Computed maturation of a nanobody against the ParE toxin of Flavobacterium

An asparagine in a helix of the target is the most distinctive feature of this site: a polar residue beside small and greasy neighbors, met by a run of the binder's third loop. The target is the plasmid stabilization system protein ParE from Flavobacterium, and the binder is a nanobody. Every structure and every binding outcome below is a model prediction, and experiments could disagree.

Target sequence: MRKLVLTTLARENLKDVFEFIEAEFGVNSRVKFANKVSKSLNLIVKNPELFPKSELNIRIHKCVITKQSTLYYTYTIKEIKVLSVFDTRQNPSKIKKFI
Starting nanobody sequence: QVQLVESGGGVVQTGDSLMLSCTVSGHTFSVPVYGWFRQTPRKQREFVAAIIDGIGGSIYGNSVKGRFTVSRDNAKNMVYLRMNSLKPEDTAVYFCAVLNLNGGEIQSESSYDYWGQGTQVTVSS

This is the structural model for those sequences.
């Protein structure tokens, strides 16, 4: 079973998205987002090839969590590494920093 | 077998802080969710907080938001609930629980298959 690991950037991205969603749409929306993140991560762990490769780097996969939020990851035999999370309602230029 | 053991409960005063701990063992879940719930004798079990292992994302019930913090120490197999600014209405038995996500809602007690025995927290006026 692969271990799930987040980069420092990915942890900061998720924190920012959670805070943004709660501030703009309330606690219930934050909870719904958390459920979607958890479901997406379980799918990635079960089959890391399930989601398409990113145009940015063919070794990086992208998982659309919601219409607004995308999670970027890579994986090995032993590990899934979440590199970044991007939400379109935030500054689009931040996607260039996920590596 | 999955086992969860809560500790750190006790009697405190209004305004105090308290930290609950939960030792979690015996599971091999890929993306476990650790939850805290509480129960008083006359109410249903209430969602308090949860954290998705590995991502650090946390969610909180409305009554505790801003006062409570859930955290995870992977190296020690521990889940914590730091409770600040305690009020008499926080008096309850606190349970930790673990969920292996296959479709359940994080805030729903029915989604959690494994539960601790609970620890009493009593907040005096």
């Amino acid at each position: 079973m692969r271990k799930l690991v987040l980069t420092t950037l990915a942890r900061e991205n998720l924190k920012d998205v959670f805070e943004f969603i709660e501030a703009e749409f309330g606690v219930n929306s934050r909870v719904k987002f958390a459920n979607k993140v958890s479901k997406s991560l379980n799918l990635i762990v079960k089959n890391p090839e399930l989601f398409p490769k990113s145009e940015l780097n063919i070794r990086i996969h992208k998982c659309v969590i919601t219409k607004q939020s995308t999670l970027y990851y890579t994986y090995t035999i032993k590990e899934i590494k979440v590199l970044s999370v991007f939400d379109t309602r935030q500054n689009p230029s931040k996607i260039k920093k996920f590596i | 077998q999955v086992q969860l053991v809560e500790s750190g409960g006790g009697v405190v005063q209004t305004g105090d802080s308290l930290m609950l701990s939960c030792t979690v063992s015996g599971h091999t879940f890929s993306v476990p969710v650790y939850g805290w719930f509480r129960q008083t004798p006359r109410k249903q079990r209430e969602f308090v907080a949860a954290i998705i292992d590995g991502i650090g994302g946390s969610i909180y019930g409305n009554s505790v938001k801003g006062r409570f913090t859930v955290s995870r120490d992977n190296a020690k197999n521990m889940v914590y609930l730091r409770m600040n600014s305690l009020k008499p209405e926080d008096t309850a038995v606190y349970f930790c629980a673990v969920l292996n996500l296959n479709g359940g809602e994080i805030q729903s007690e029915s989604s959690y298959d494994y539960w601790g025995q609970g620890t009493q927290v009593t907040v005096s006026s």

Residues are numbered sequentially along each chain shown, not by an antibody scheme. The asparagine is target N35. In the starting model, binder E105, I106 and Q107 (CDR3) all hydrogen-bond to it, I106 through its backbone, and E105 also forms a salt bridge with target K39. CDR2 lies over the greasy part of the site: binder I52 against target A34, I55 against L6, L14 and L41, and I59 against V31. Binder V31 (CDR1) covers target L4 and L41, and framework K65 pairs with target E22. Each round changes the current lead, at first this starting design, and a variant replaces the lead only if it is predicted to bind better.

Round 1 tests G103→W in CDR3. The modeled complex suggests that this mutation loosens binding to the target. In the current lead, G103 only grazes target K39. The model does not settle on a placement for W103, so its new contacts cannot be read; a likely reason is that so large a side chain is hard to fit where there was none.

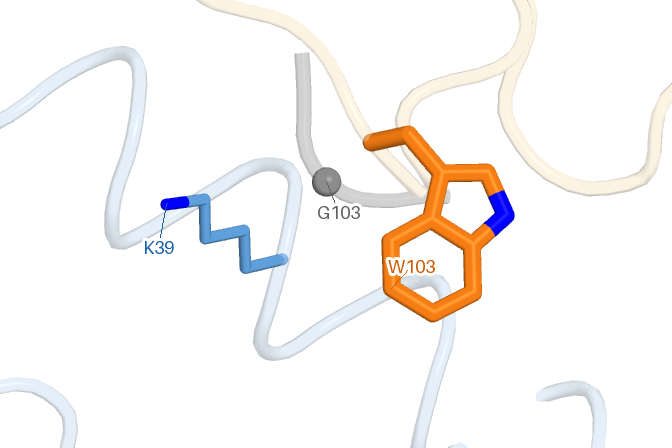
Round 1, G103→W, with the old side chain gray, the new one orange and target K39 blue, the variant laid onto the earlier design's pose. Throughout, dashed lines are the polar contacts of just the one model drawn; the description keeps to bonds found in a majority of the models.

Round 2 tests S30→R in CDR1. Following this mutation, predicted binding to the target is reduced. S30 is a small residue resting on target M1 and V45. The pose of R30 is uncertain, but arginine brings bulk and a positive charge close to a stretch that includes target R2 and K46, which probably does not help.

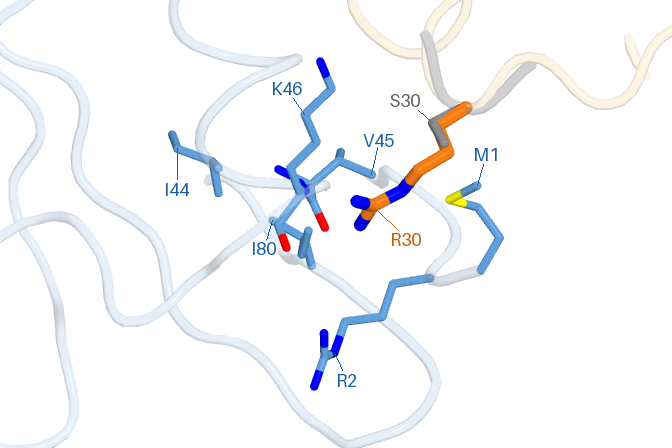
Round 2, S30→R, with target M1, R2, I44, V45, K46 and I80, the variant laid onto the earlier design's pose.

Round 3 tests I106→T in CDR3. In the I106→T variant, recognition of the target is predicted to be poorer than in the current lead. I106 sits against target A34 and N35 and hydrogen-bonds to N35 through its backbone. No reliable placement emerges for T106; threonine is smaller and more polar, so it probably fills the greasy contact less well.

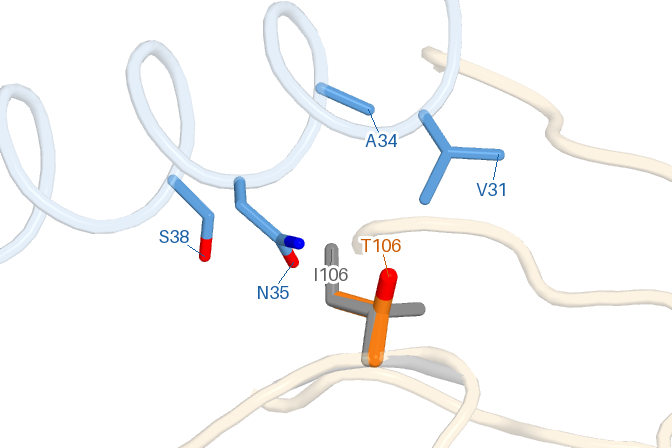
Round 3, I106→T, with target V31, A34, N35 and S38, the variant laid onto the earlier design's pose.

Round 4 tests I52→W in CDR2. With I52→W in place, the binder is expected to underperform the current lead. I52 lies against target A34, a small residue on a helix. The modeled position of W52 is not dependable, but the much larger tryptophan may be too big for this close contact.

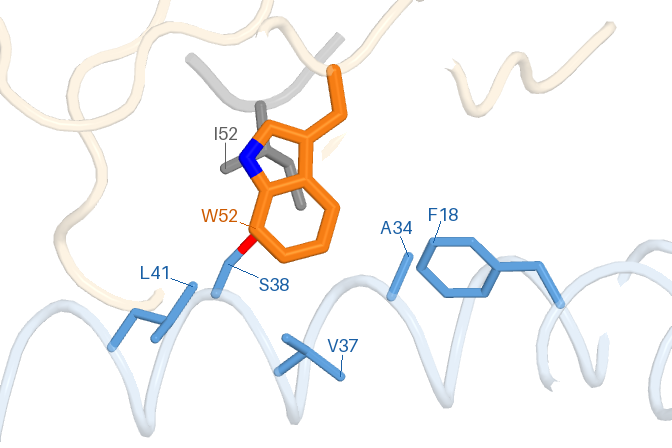
Round 4, I52→W, with target F18, A34, V37, S38 and L41.

Round 5 tests F29→S in CDR1. The modeled complex suggests that this mutation, too, loosens binding to the target. F29 has no steady contact with the target in the current lead, and the placement of S29 is unclear, so the contacts do not explain the result.

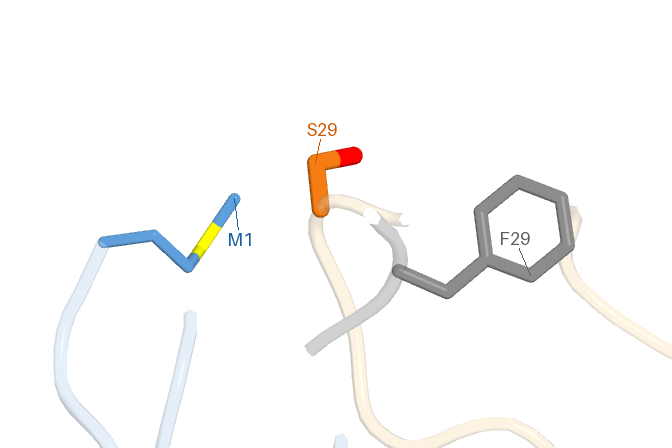
Round 5, F29→S, with target M1, the variant laid onto the earlier design's pose.

Round 6 tests I55→W/S58→A/G103→L, two changes in CDR2 and one in CDR3. Following these mutations, binding to the target is predicted to be reduced. I55 fills a greasy patch of target L6, L14 and L41, S58 hydrogen-bonds to target R30 through its backbone, and G103 grazes K39. The variant's pose is unsettled, and the changes came together, so none can be singled out; the bulk of tryptophan at 55 is one possible cause.

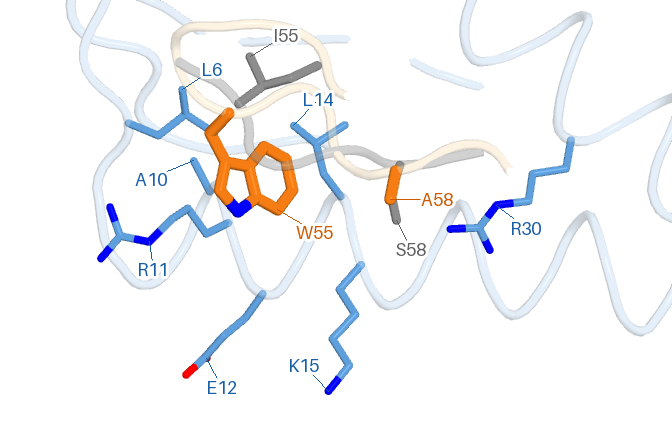
Round 6, showing I55→W and S58→A with target L6, A10, R11, E12, L14, K15 and R30, the variant laid onto the earlier design's pose.

Round 7 tests G54→R/E105→D/I106→F. In this variant, recognition of the target is modeled as poorer than in the current lead. G54 (CDR2) lightly touches target L6, while E105 and I106 (CDR3) hold N35, with E105 also reaching K39. The new contacts remain unresolved. Aspartate keeps the charge of glutamate but is shorter, which may weaken its reach, though the blame cannot be divided among the three.

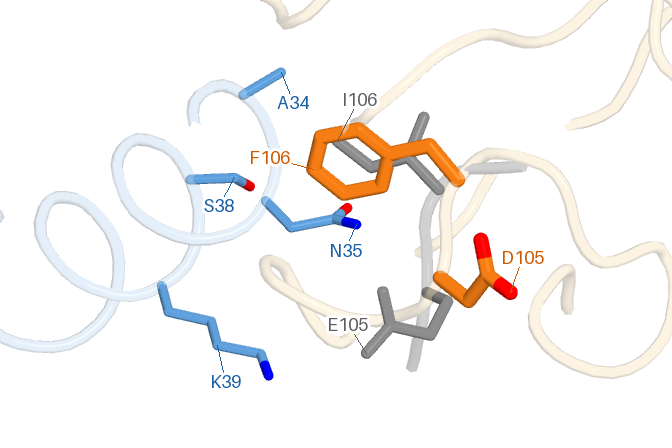
Round 7, showing I106→F and E105→D with target A34, N35, S38 and K39, the variant laid onto the earlier design's pose.

Round 8 tests I55→P in CDR2. With I55→P in place, the binder is predicted to fall behind the current lead. This is the residue set among target L6, L14 and L41. P55 has no trustworthy pose, but proline is smaller and more rigid than isoleucine, and it probably covers this patch less well.

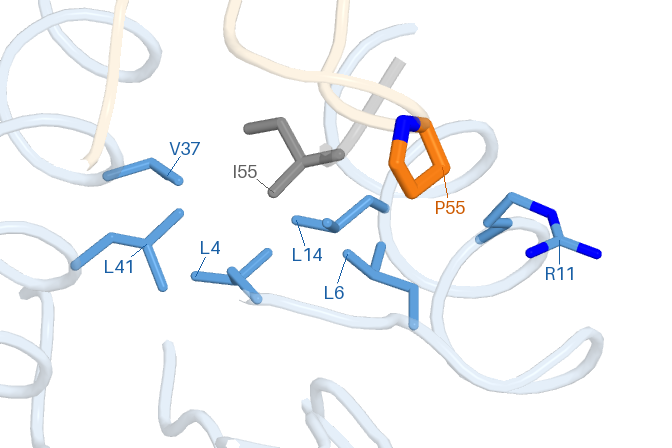
Round 8, I55→P, with target L4, L6, R11, L14, V37 and L41, the variant laid onto the earlier design's pose.

Round 9 tests I106→V in CDR3. The modeled complex suggests that this mutation loosens binding to the target. Valine keeps the greasy character that faces target A34 and N35 but is slightly smaller. Its placement is uncertain; the lost bulk may matter, though the contacts do not prove it.

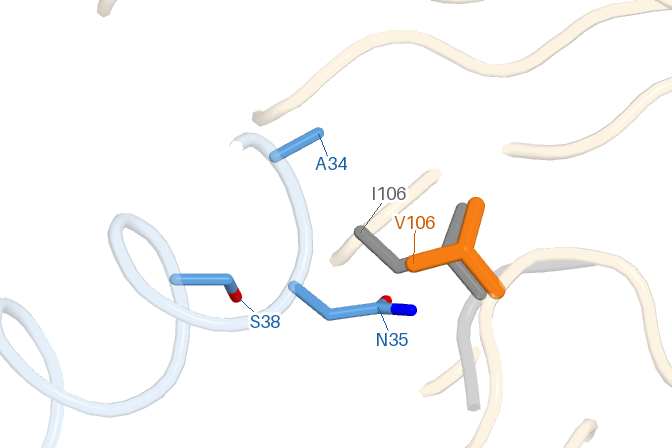
Round 9, I106→V, with target A34, N35 and S38, the variant laid onto the earlier design's pose.

Round 10 tests I55→T/I59→W/G103→S. Following these mutations, predicted binding to the target is reduced. Two CDR2 isoleucines change at once, I55 over target L6, L14 and L41 and I59 against target V31, along with G103 near K39. The model leaves the new side chains unplaced. Threonine at 55 is more polar than its greasy surroundings favor, but the effects cannot be separated.

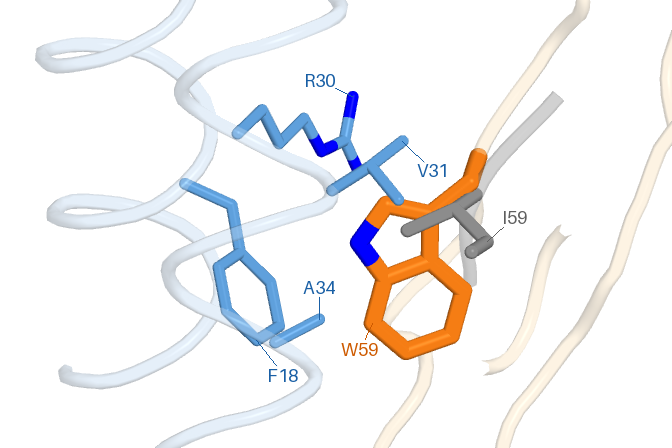
Round 10, showing I59→W with target F18, R30, V31 and A34.

Round 11 tests L101→P in CDR3. In the L101→P variant, recognition of the target is predicted to be poorer than in the current lead. L101 rests on target S38 and N42 and hydrogen-bonds to N42 through its backbone. The new pose is doubtful, but proline has no backbone NH to donate and restricts the loop's shape, either of which could hurt.

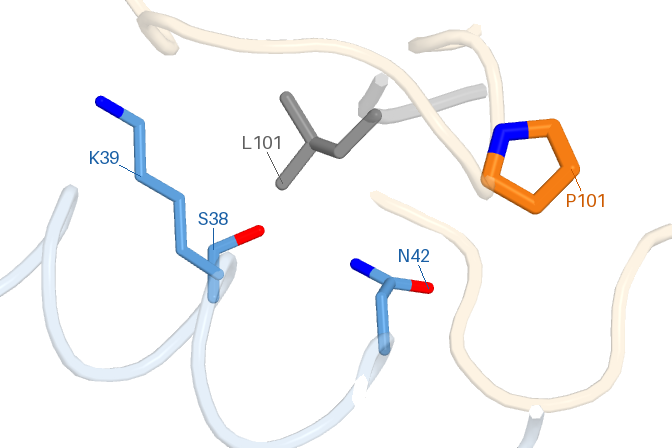
Round 11, L101→P, with target S38, K39 and N42.

Round 12 tests G57→T/N102→T/I106→P. With these mutations in place, the binder is expected to underperform the current lead. G57 (CDR2) just grazes target F18, N102 (CDR3) hydrogen-bonds to K46, and I106 holds A34 and N35. No firm contacts can be read for the variant. Proline at 106 may disturb the backbone bond to N35, but the round does not isolate it.

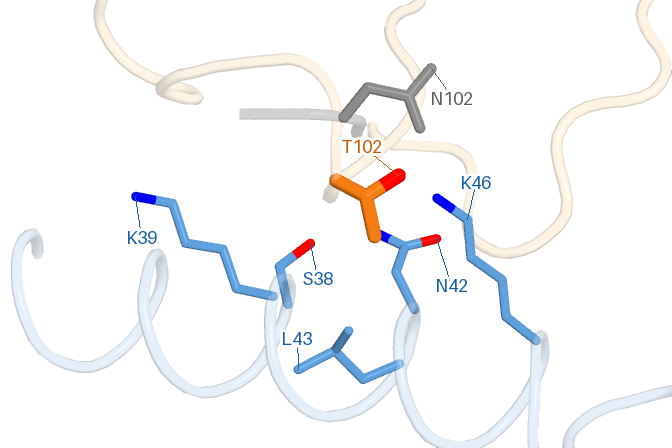
Round 12, showing N102→T with target S38, K39, N42, L43 and K46, the variant laid onto the earlier design's pose.

Round 13 tests I59→M in CDR2. The modeled complex suggests that this mutation loosens binding to the target. I59 lies against target V31. Methionine is also greasy but longer and more flexible, so it may pack less neatly; its modeled position is too uncertain to confirm this.

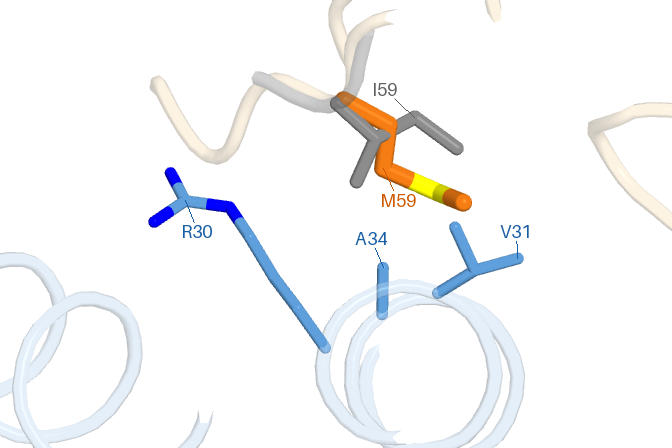
Round 13, I59→M, with target R30, V31 and A34, the variant laid onto the earlier design's pose.

Round 14 tests G57→I in CDR2. Following this mutation, predicted binding to the target is greatly enhanced, and the variant becomes the current lead. Where G57 had no side chain to offer, I57 packs against target F18, and greasy contact with an aromatic ring is the likely source of the gain. It comes even though E105 loses its hydrogen bond to target N35.

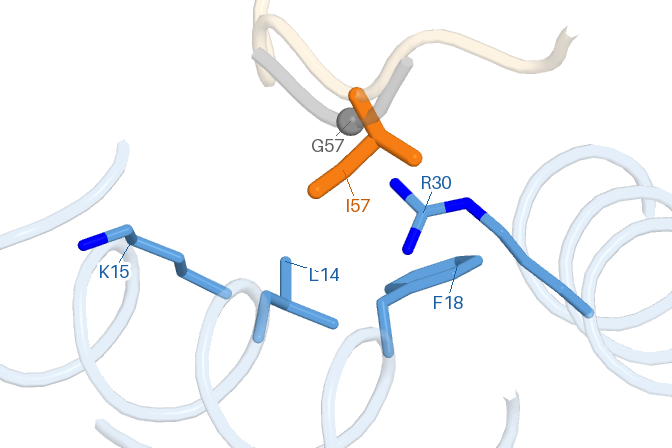
Round 14, G57→I, with target L14, K15, F18 and R30.

Round 15 tests I52→D/I57→L/I106→V on this new lead. In this variant, recognition of the target is predicted to be far poorer than in the current lead. The three isoleucines face target A34, F18, and A34 with N35, respectively. The variant's pose is unsettled. A charged aspartate against the greasy side of A34 is a plausible culprit, but the other two changes may contribute.

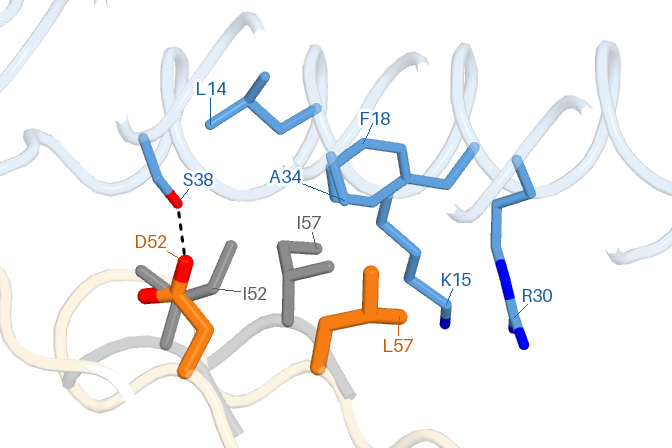
Round 15, showing I57→L and I52→D with target L14, K15, F18, R30, A34 and S38.

Round 16 tests G54→A/S58→D/L101→D. With these mutations in place, the binder is predicted to outbind the current lead, and it takes over that role. A54 hydrogen-bonds to target R11 through its backbone. D58 keeps the backbone bond to target R30 and adds a salt bridge with it, while L101, which packed on S38, gives way to D101, lightly touching N42 and K46. The new pairing of opposite charges at R30 probably helps, though the three effects are not separated.

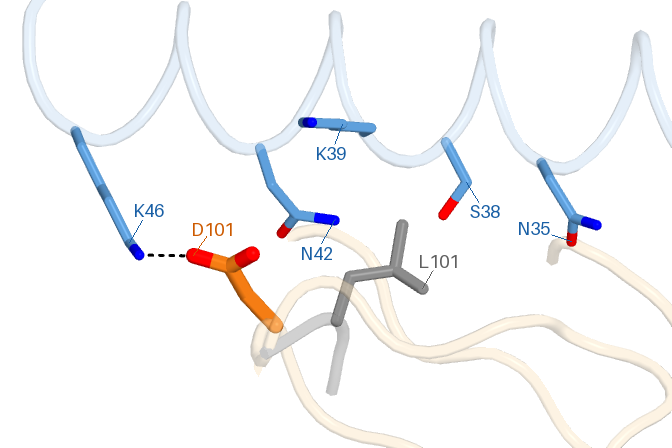
Round 16, showing L101→D with target N35, S38, K39, N42 and K46.

Round 17 tests I57→G/D101→P/E109→P. The modeled complex suggests that the three together loosen binding to the target. G57 merely brushes F18, where I57 had packed, and P101 keeps only a faint touch on N42. Position 109 has no steady contact before or after. I55 now reaches F18 and N102 bonds to K46, but these gains do not make up the difference. Losing the greasy side chain at 57 is a likely part of the cause.

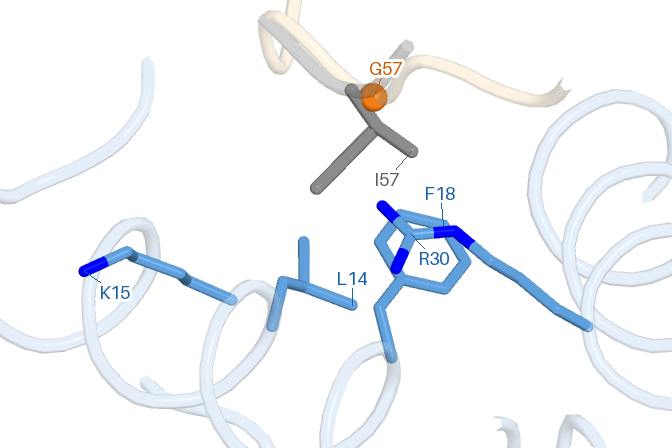
Round 17, showing I57→G with target L14, K15, F18 and R30.

Round 18 tests F29→S/V31→A/D53→A. Following these mutations, binding to the target is predicted to be about unaltered, and the current lead stays. S29 lightly touches target N42. A31 has only loose contacts with L4, L41, N42 and V45, where the larger binder V31 packed on L41 and N42. Position 53 touches nothing steadily in either design. The contacts do not show why the weaker packing costs so little.

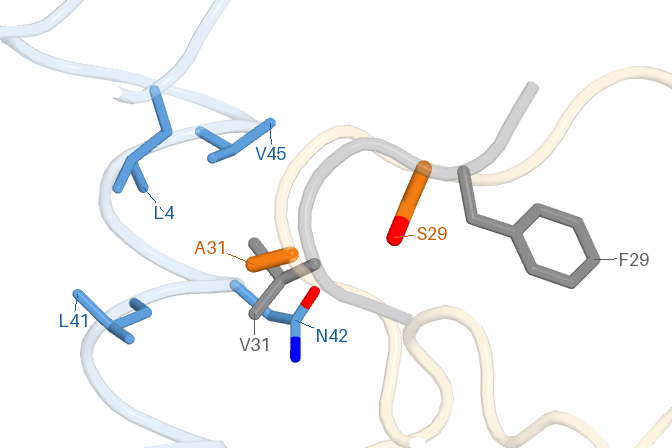
Round 18, showing V31→A and F29→S with target L4, L41, N42 and V45.

The overall best is therefore the round 16 design, which carries G54→A, G57→I, S58→D and L101→D and is predicted to bind far better than the starting nanobody.

Final nanobody sequence: QVQLVESGGGVVQTGDSLMLSCTVSGHTFSVPVYGWFRQTPRKQREFVAAIIDAIGIDIYGNSVKGRFTVSRDNAKNMVYLRMNSLKPEDTAVYFCAVLNDNGGEIQSESSYDYWGQGTQVTVSS

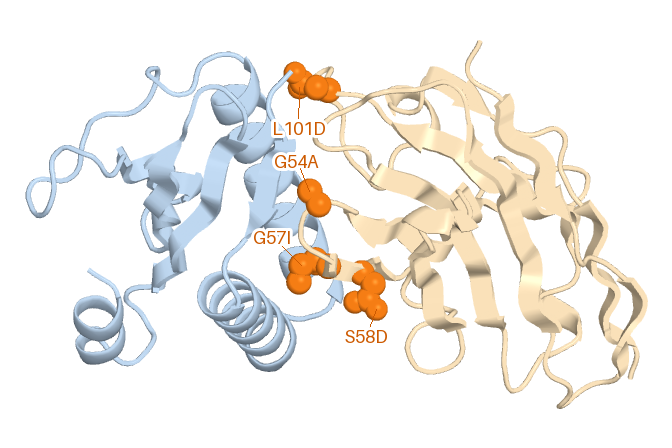
The whole final complex, target pale blue and binder pale orange, with the side chains that differ from the start as orange spheres.

What this target wants, as far as the predictions go, is a greasy CDR2 with charge placed at its edge. Position 57 favors isoleucine against target F18, the clearest gain because it was tested alone; glycine, threonine and leucine appear only in weaker combinations. Positions 52, 55 and 59 favor the isoleucines already there, set against target A34, the L6, L14 and L41 patch, and the V31 region. Tryptophan at 52, proline at 55 and methionine at 59 are each disfavored on their own. Position 58 appears to suit aspartate, facing target R30, and alanine is tolerated at 54, but these arrived together with L101→D, so their shares are unknown.

In CDR3, the predictions favor keeping isoleucine at 106, beside A34 and N35: threonine and valine each do worse alone, and phenylalanine and proline do worse in company. Q107 also bonds to N35 in the final model and was never varied. Position 101 accepts aspartate within the winning combination, while proline there is best avoided. At 103, tryptophan is disfavored, and nothing tried improves on glycine. In CDR1, arginine at 30 is disfavored, and the small serine bonds to the backbone of target R2 in the final model. The evidence at 29 is mixed: serine costs binding alone in the starting design, yet costs little alongside other changes in the final one. Framework K65 keeps its salt bridge with target E22 and is worth preserving.